Binding the side of an 8-oxo-dGTP diphosphatase

A protein surface that mixes oily side chains, charged groups and exposed backbone poses an awkward chemical problem: a binder has to cover the oily parts without stranding polar atoms away from water. The site considered here, on an 8-oxo-dGTP diphosphatase from the Parcubacteria group, was such a surface. All structures and binding outcomes below were computed rather than measured.

The target, possibly a single domain of the enzyme: MENQNINSTRPQFPAGINVFVIRDGKLLLGKRKSSYHDSEWGLPGGHLEHGEMMMEAATRELKEETNLDAGSMTFVIAENDPRDDGNHYVHFGFRAEDVKGEVVNTEPDKCYSWEWFTLDALPEPLFIGHKKLIEGFVQGKLFHE

The starting minibinder, 82 residues long: NGIVKISSAIYIDLLIAVNQAILNADPETRKKLEAVRDRIVSAYPSGSLIDWDEVREEFEKIFSENGMPEELLQKILKAIDN

In the model, the binder laid its first helix across the site, with its second helix alongside. Each mutant was made from the best design so far, called the reference, and compared with it.

1. The prediction for Gln20→Leu with Leu23→Phe was a large setback. On the first helix, Gln20 had touched target Thr74 and hydrogen-bonded to the backbone of target Phe75, while Leu23 rested against target Phe75 and Leu142. Leucine's side chain cannot make that bond and phenylalanine needs more room, but the mutant had no reliable placement to show which mattered.

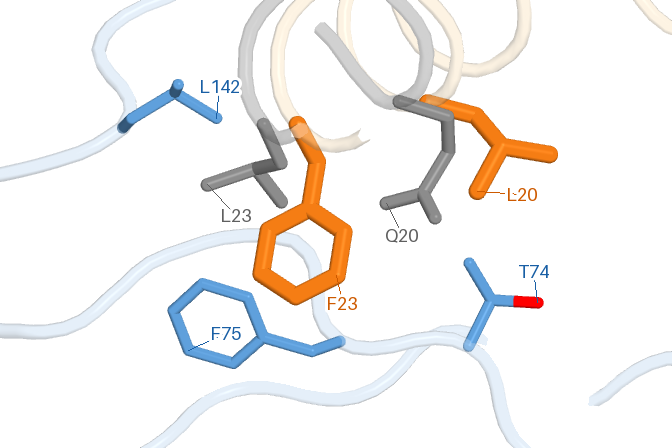
Gln20→Leu and Leu23→Phe near target Thr74, Phe75 and Leu142, with old side chains gray, new ones orange and target residues blue. Throughout, dashed lines are the polar contacts of just the one model drawn; some don't hold up in repeat predictions, and the text doesn't count them.

2. There was reason to expect that Asn19→Gly with Val41→Phe made binding much weaker. Asn19 had bonded to the backbone of target Gly140 and touched target Leu142; Val41, on the second helix, had met target Gln139. The new arrangement was uncertain, though glycine removes the bonding amide and tends to loosen helices.

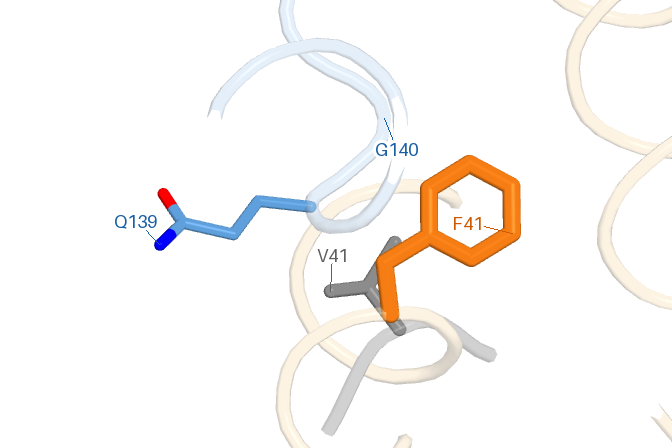
Val41→Phe beside target Gln139 and Gly140.

3. Carrying Asp13→Lys and Leu23→Gln, the binder was predicted to be severely impaired relative to the reference. Asp13 had formed a salt bridge with target Arg95. Lysine may have repelled that arginine, and glutamine brought a polar group to an oily patch, but no dependable complex emerged.

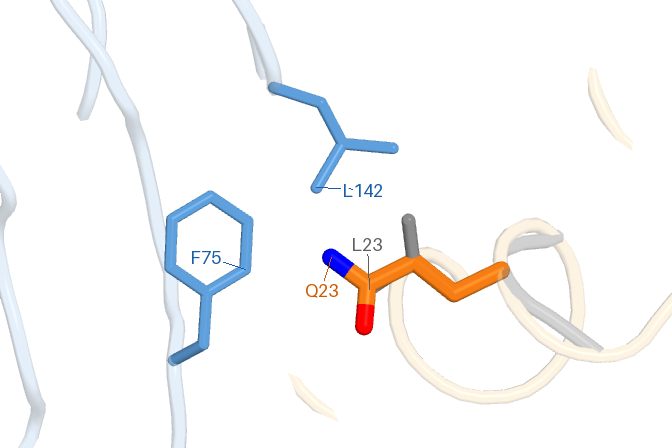
Leu23→Gln, overlaid on the reference pose, near target Phe75 and Leu142.

4. Ser8→Tyr with Tyr11→Thr was expected to weaken binding greatly. Ser8 had only grazed target Gly25 and Leu119, while Tyr11 hydrogen-bonded to the backbone of target Val138. The mutant could not be placed with confidence; threonine was probably too short for that bond, and a ring at position 8 may have been crowded.

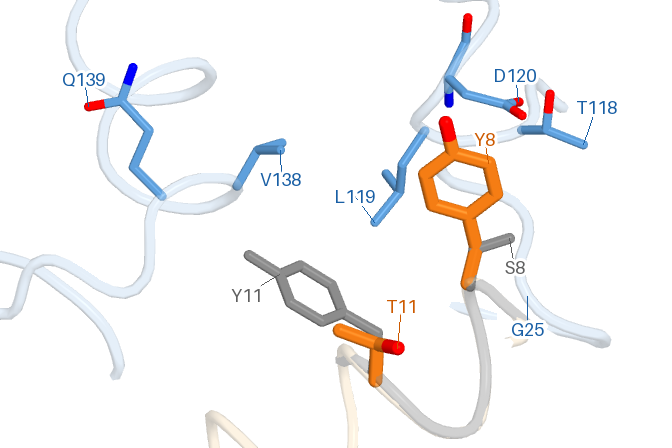
Ser8→Tyr and Tyr11→Thr, overlaid on the reference pose, near target Gly25, Leu119 and Val138.

5. For Ile22→Trp with Leu23→His, the computed result was a major setback. The binder's Ile22 and Leu23 had both leaned on target Leu142. A bulky indole and a polar imidazole plausibly fitted around it less well, although the new contacts remained unresolved.

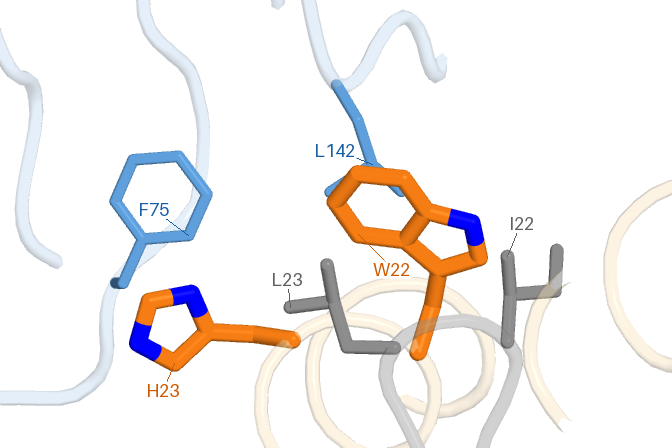
Ile22→Trp and Leu23→His, overlaid on the reference pose, near target Phe75 and Leu142.

6. The modelling suggested that Asp13→Asn with Asn19→Tyr made binding far weaker. One substitution removed the charge facing target Arg95, and the other put a large ring where a small amide had met target Gly140. Either could have been responsible, and the model settled on no clear binding mode.

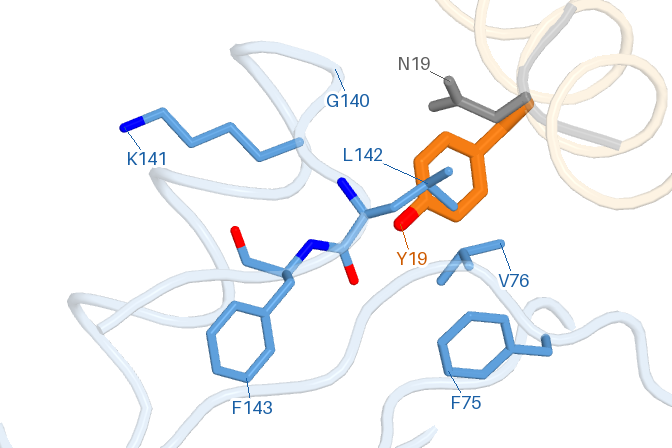
Asn19→Tyr, overlaid on the reference pose, near target Phe75, Gly140 and Leu142.

7. With Ala9→Glu and Asn19→Phe, the binder fell far below the reference in predicted binding. Ala9 had just brushed target Gly25, and glutamate added length and charge there. Phenylalanine lacks a side-chain donor to replace Asn19's bond to target Gly140, a possible cause that the uncertain structure could not confirm.

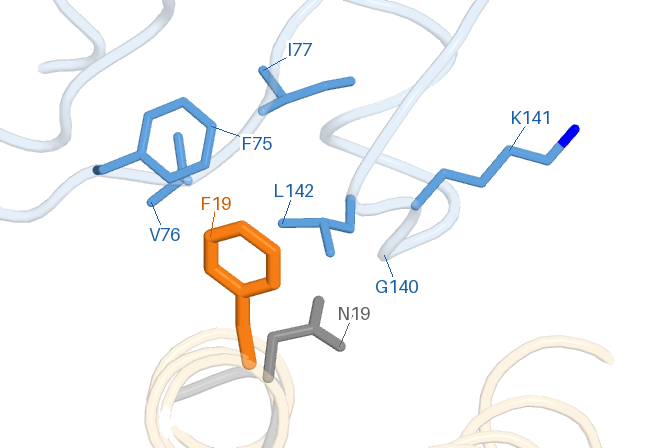
Asn19→Phe near target Val76, Gly140 and Leu142.

8. Asn19→Trp with Leu23→Met was expected to weaken binding sharply. Both original residues had contacted target Leu142. Methionine kept the hydrophobic character but changed the shape, and tryptophan may have been too large to lie against the target's Gly140 loop. No trustworthy pose was found.

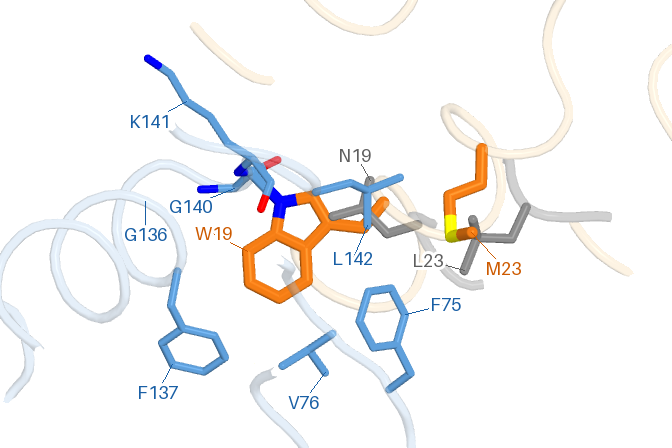
Asn19→Trp and Leu23→Met near target Phe75, Phe137, Gly140 and Leu142.

9. The forecast for Tyr11→Lys with Asp13→His was a large setback. The binder gave up both the tyrosine that reached target Val138 and the negative charge paired with target Arg95. Histidine, being mostly neutral, would make a poor salt-bridge partner, though the mutant's own contacts were too uncertain to read.

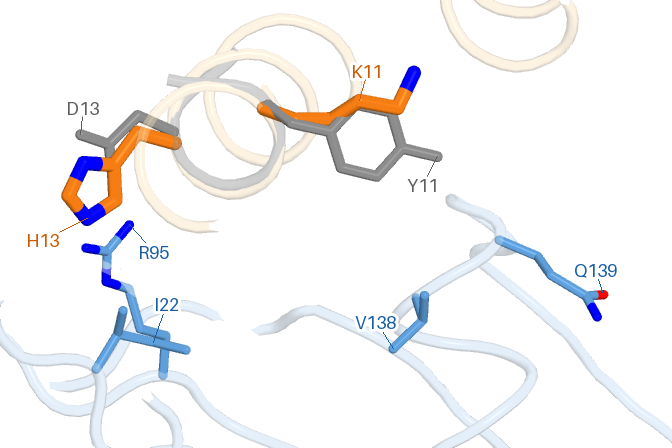
Tyr11→Lys and Asp13→His, overlaid on the reference pose, near target Ile22, Arg95, Val138 and Gln139.

10. There was reason to expect that Ile16→Asp with Val41→Ser made binding weaker. Ile16 had nestled against target Val76, Arg95 and Phe137, whereas Asp16 formed only a salt bridge with Arg95. Ser41 still touched target Gln139 and added a bond to its backbone. Elsewhere, binder Lys5 paired with target Asp120 and Ser8 bonded to the backbone of target Leu119, but Gln20 lost target Thr74 and Leu23 lost target Phe75. The new polar contacts, which compete with water, apparently did not repay the lost packing.

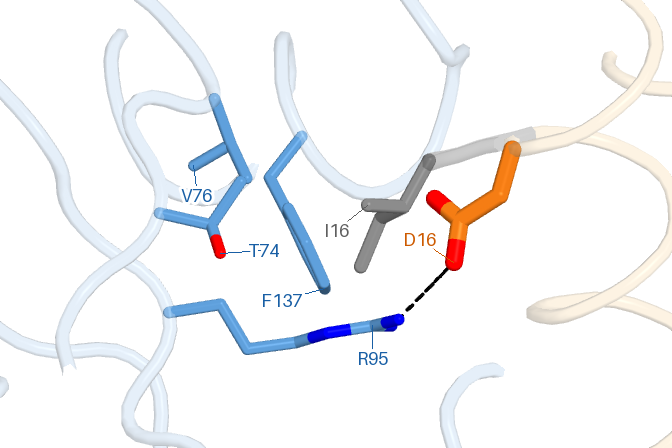
Ile16→Asp among target Thr74, Val76, Arg95 and Phe137.

11. Carrying Asn19→Gln and Leu23→Tyr, the binder was greatly impaired in modelled binding. Glutamine kept the amide that had met target Gly140 but held it farther out, while tyrosine enlarged the side chain facing target Phe75 and Leu142. Poor fit was a reasonable guess, with no convincing complex to check it against.

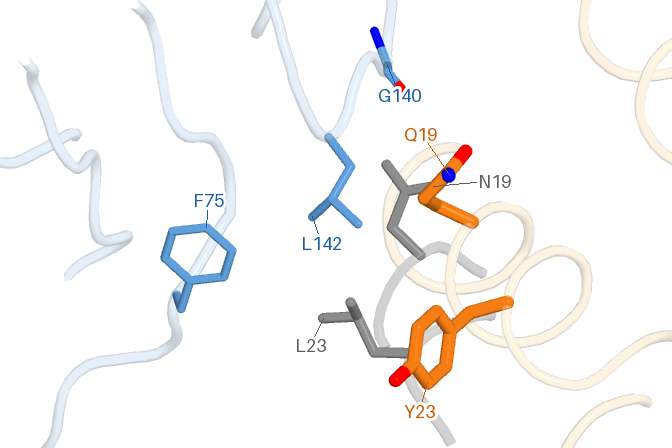
Asn19→Gln and Leu23→Tyr near target Phe75, Gly140 and Leu142.

12. Ile12→Phe with Ile22→Tyr was predicted to weaken binding markedly. Binder Ile12 had sat against the target's Ile22 and Leu119, and the binder's own Ile22 against target Leu142. Rigid rings may have suited these spots less well than aliphatic chains; where the mutant sat was unclear.

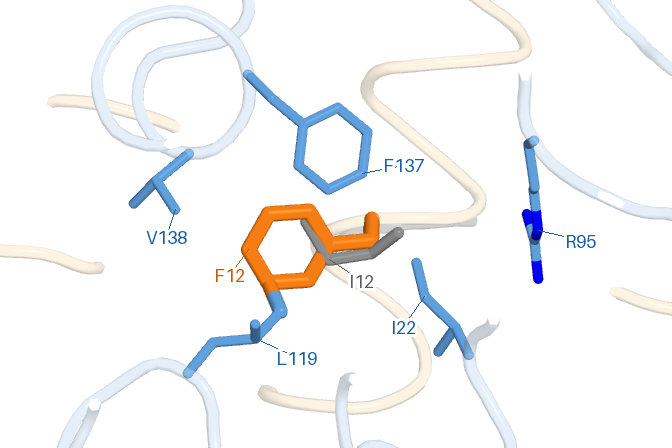
Ile12→Phe near target Ile22, Leu119 and Phe137.

13. For Val4→Gly with Arg37→Lys, the prediction was an improvement, and this mutant became the reference. Position 4, in a loop, had no lasting contact with the target before or after. On the second helix, Lys37 bonded to the backbone of target Gly140 just as arginine had. The contacts did not explain the gain.

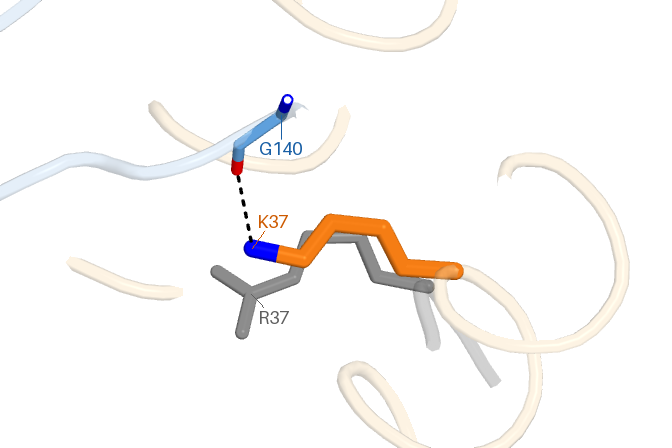
Arg37→Lys beside target Gly140.

14. The modelling suggested that Ile12→Met with Ile16→Leu made binding stronger, and both were carried forward. In the reference, Ile12 touched target Ile22, Gly25 and Leu119; methionine kept these and also reached target Lys26 and Phe137. Leu16 retained target Arg95 and Phe137 and regained Val76, which Ile16 had touched in the starting design. Binder Ser8 also gained contact with target Thr118 and a bond to the backbone of target Leu119. Staying hydrophobic while dropping isoleucine's branch near the backbone may have let the pair fill this patch better.

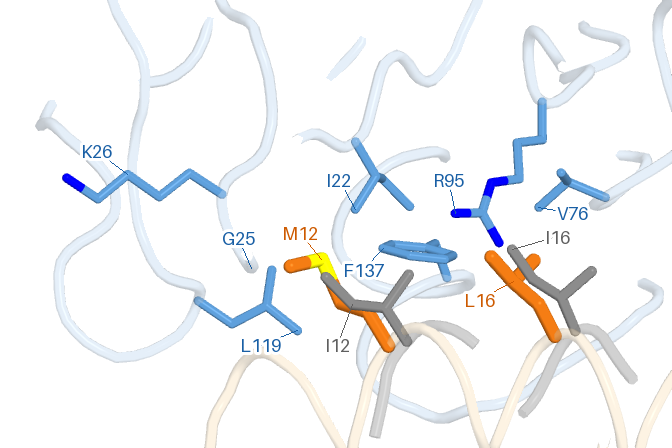
Ile12→Met and Ile16→Leu among target Ile22, Lys26, Val76, Arg95, Leu119 and Phe137.

15. With Asp13→Glu and Pro45→Leu, the binder improved on the reference in predicted binding and replaced it. Glu13 kept the salt bridge to target Arg95, and Leu45 skimmed target Val138, where proline had made no steady contact. Binder Ser8 now rested on target Leu119 but lost its contact with target Thr118 and its bonds to the backbone of Gly25 and Leu119. A longer acid might have reached more comfortably, or removing proline might have steadied the second helix.

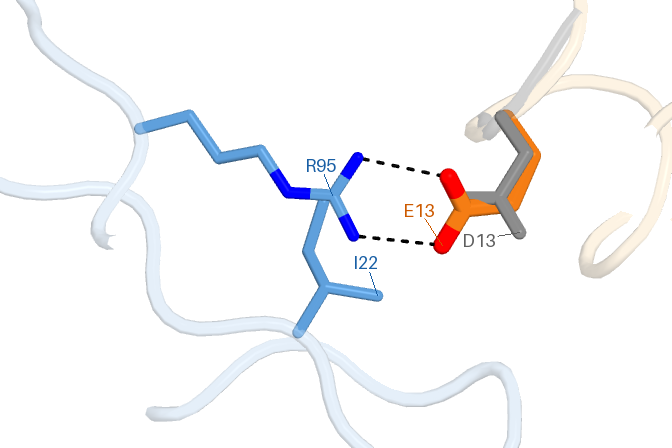
Asp13→Glu near target Ile22 and Arg95.

16. Asn19→Tyr with Lys37→Gln was expected to weaken binding greatly. Tyr19 kept asparagine's contacts, added a bond to the backbone of target Lys141 and pressed against target Gly140. However, Gln37 lost lysine's bond to Gly140 and scarcely reached it, and binder Leu23 lost target Leu142. The ring may have gained its contacts at its neighbours' expense, or losing lysine may itself have been costly.

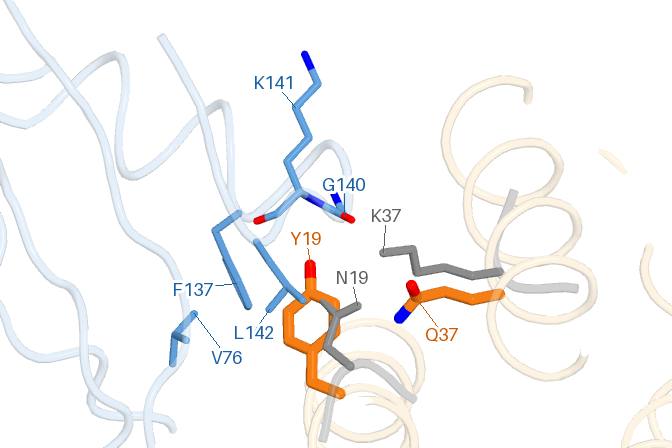
Asn19→Tyr and Lys37→Gln near target Gly140, Lys141 and Leu142.

17. The computed outcome of Glu13→Asp with Val41→Leu was a large setback. Asp13 still paired with target Arg95 and Leu41 still touched target Gln139, though binder Ser8 lost target Leu119. Such small differences did not account for the drop. Aspartate had served in earlier references, which cast some suspicion on leucine without isolating it.

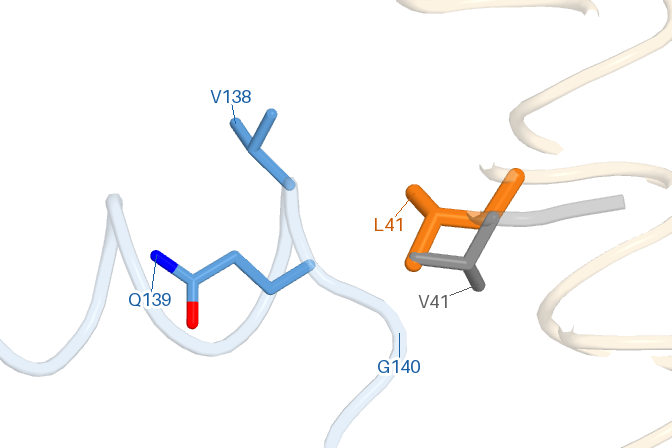
Val41→Leu beside target Val138, Gln139 and Gly140.

The best design was mutant 15, which carried Val4→Gly, Ile12→Met, Asp13→Glu, Ile16→Leu, Arg37→Lys and Pro45→Leu. Its interface was confidently modelled, and it was predicted to bind far better than the start.

Its sequence: NGIGKISSAIYMELLLAVNQAILNADPETRKKLEAVKDRIVSAYLSGSLIDWDEVREEFEKIFSENGMPEELLQKILKAIDN

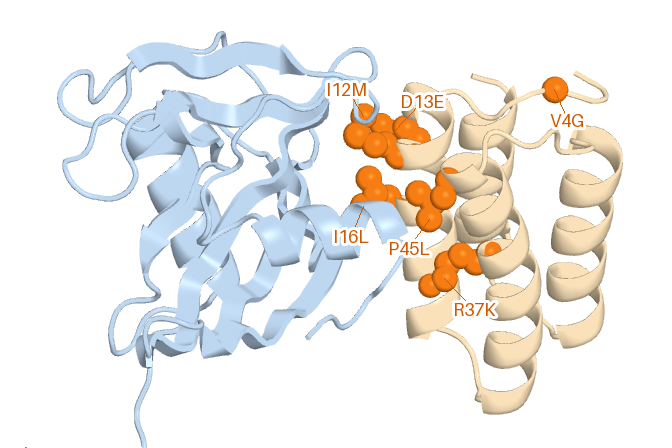
The final complex, with the target pale blue, the binder pale orange and side chains that differ from the start as orange spheres.

The predictions favored a stripe of non-aromatic hydrophobic side chains along the binder's first helix: Met12 against target Ile22, Leu119 and Phe137, Leu15 over target Gly140, Leu16 against target Val76 and Phe137, and Leu23 on target Phe75 and Leu142. Around that stripe they favored an acid at position 13 for target Arg95, a compact Val41 against target Gln139, and hydrogen-bond donors for the target's exposed backbone, with Tyr11 reaching Val138 and both Asn19 and Lys37 reaching Gly140.

They disfavored mutants that put aromatic rings at binder positions 8, 12, 19, 22, 23 or 41, made position 16 or 23 polar, removed the acid at 13, or replaced Tyr11 or Asn19. Because substitutions always came in pairs, each single-position preference remained an inference. Overall, the predictions favored refining the shape of the hydrophobic stripe while keeping the salt bridge to target Arg95 and the bonds to target Val138 and Gly140.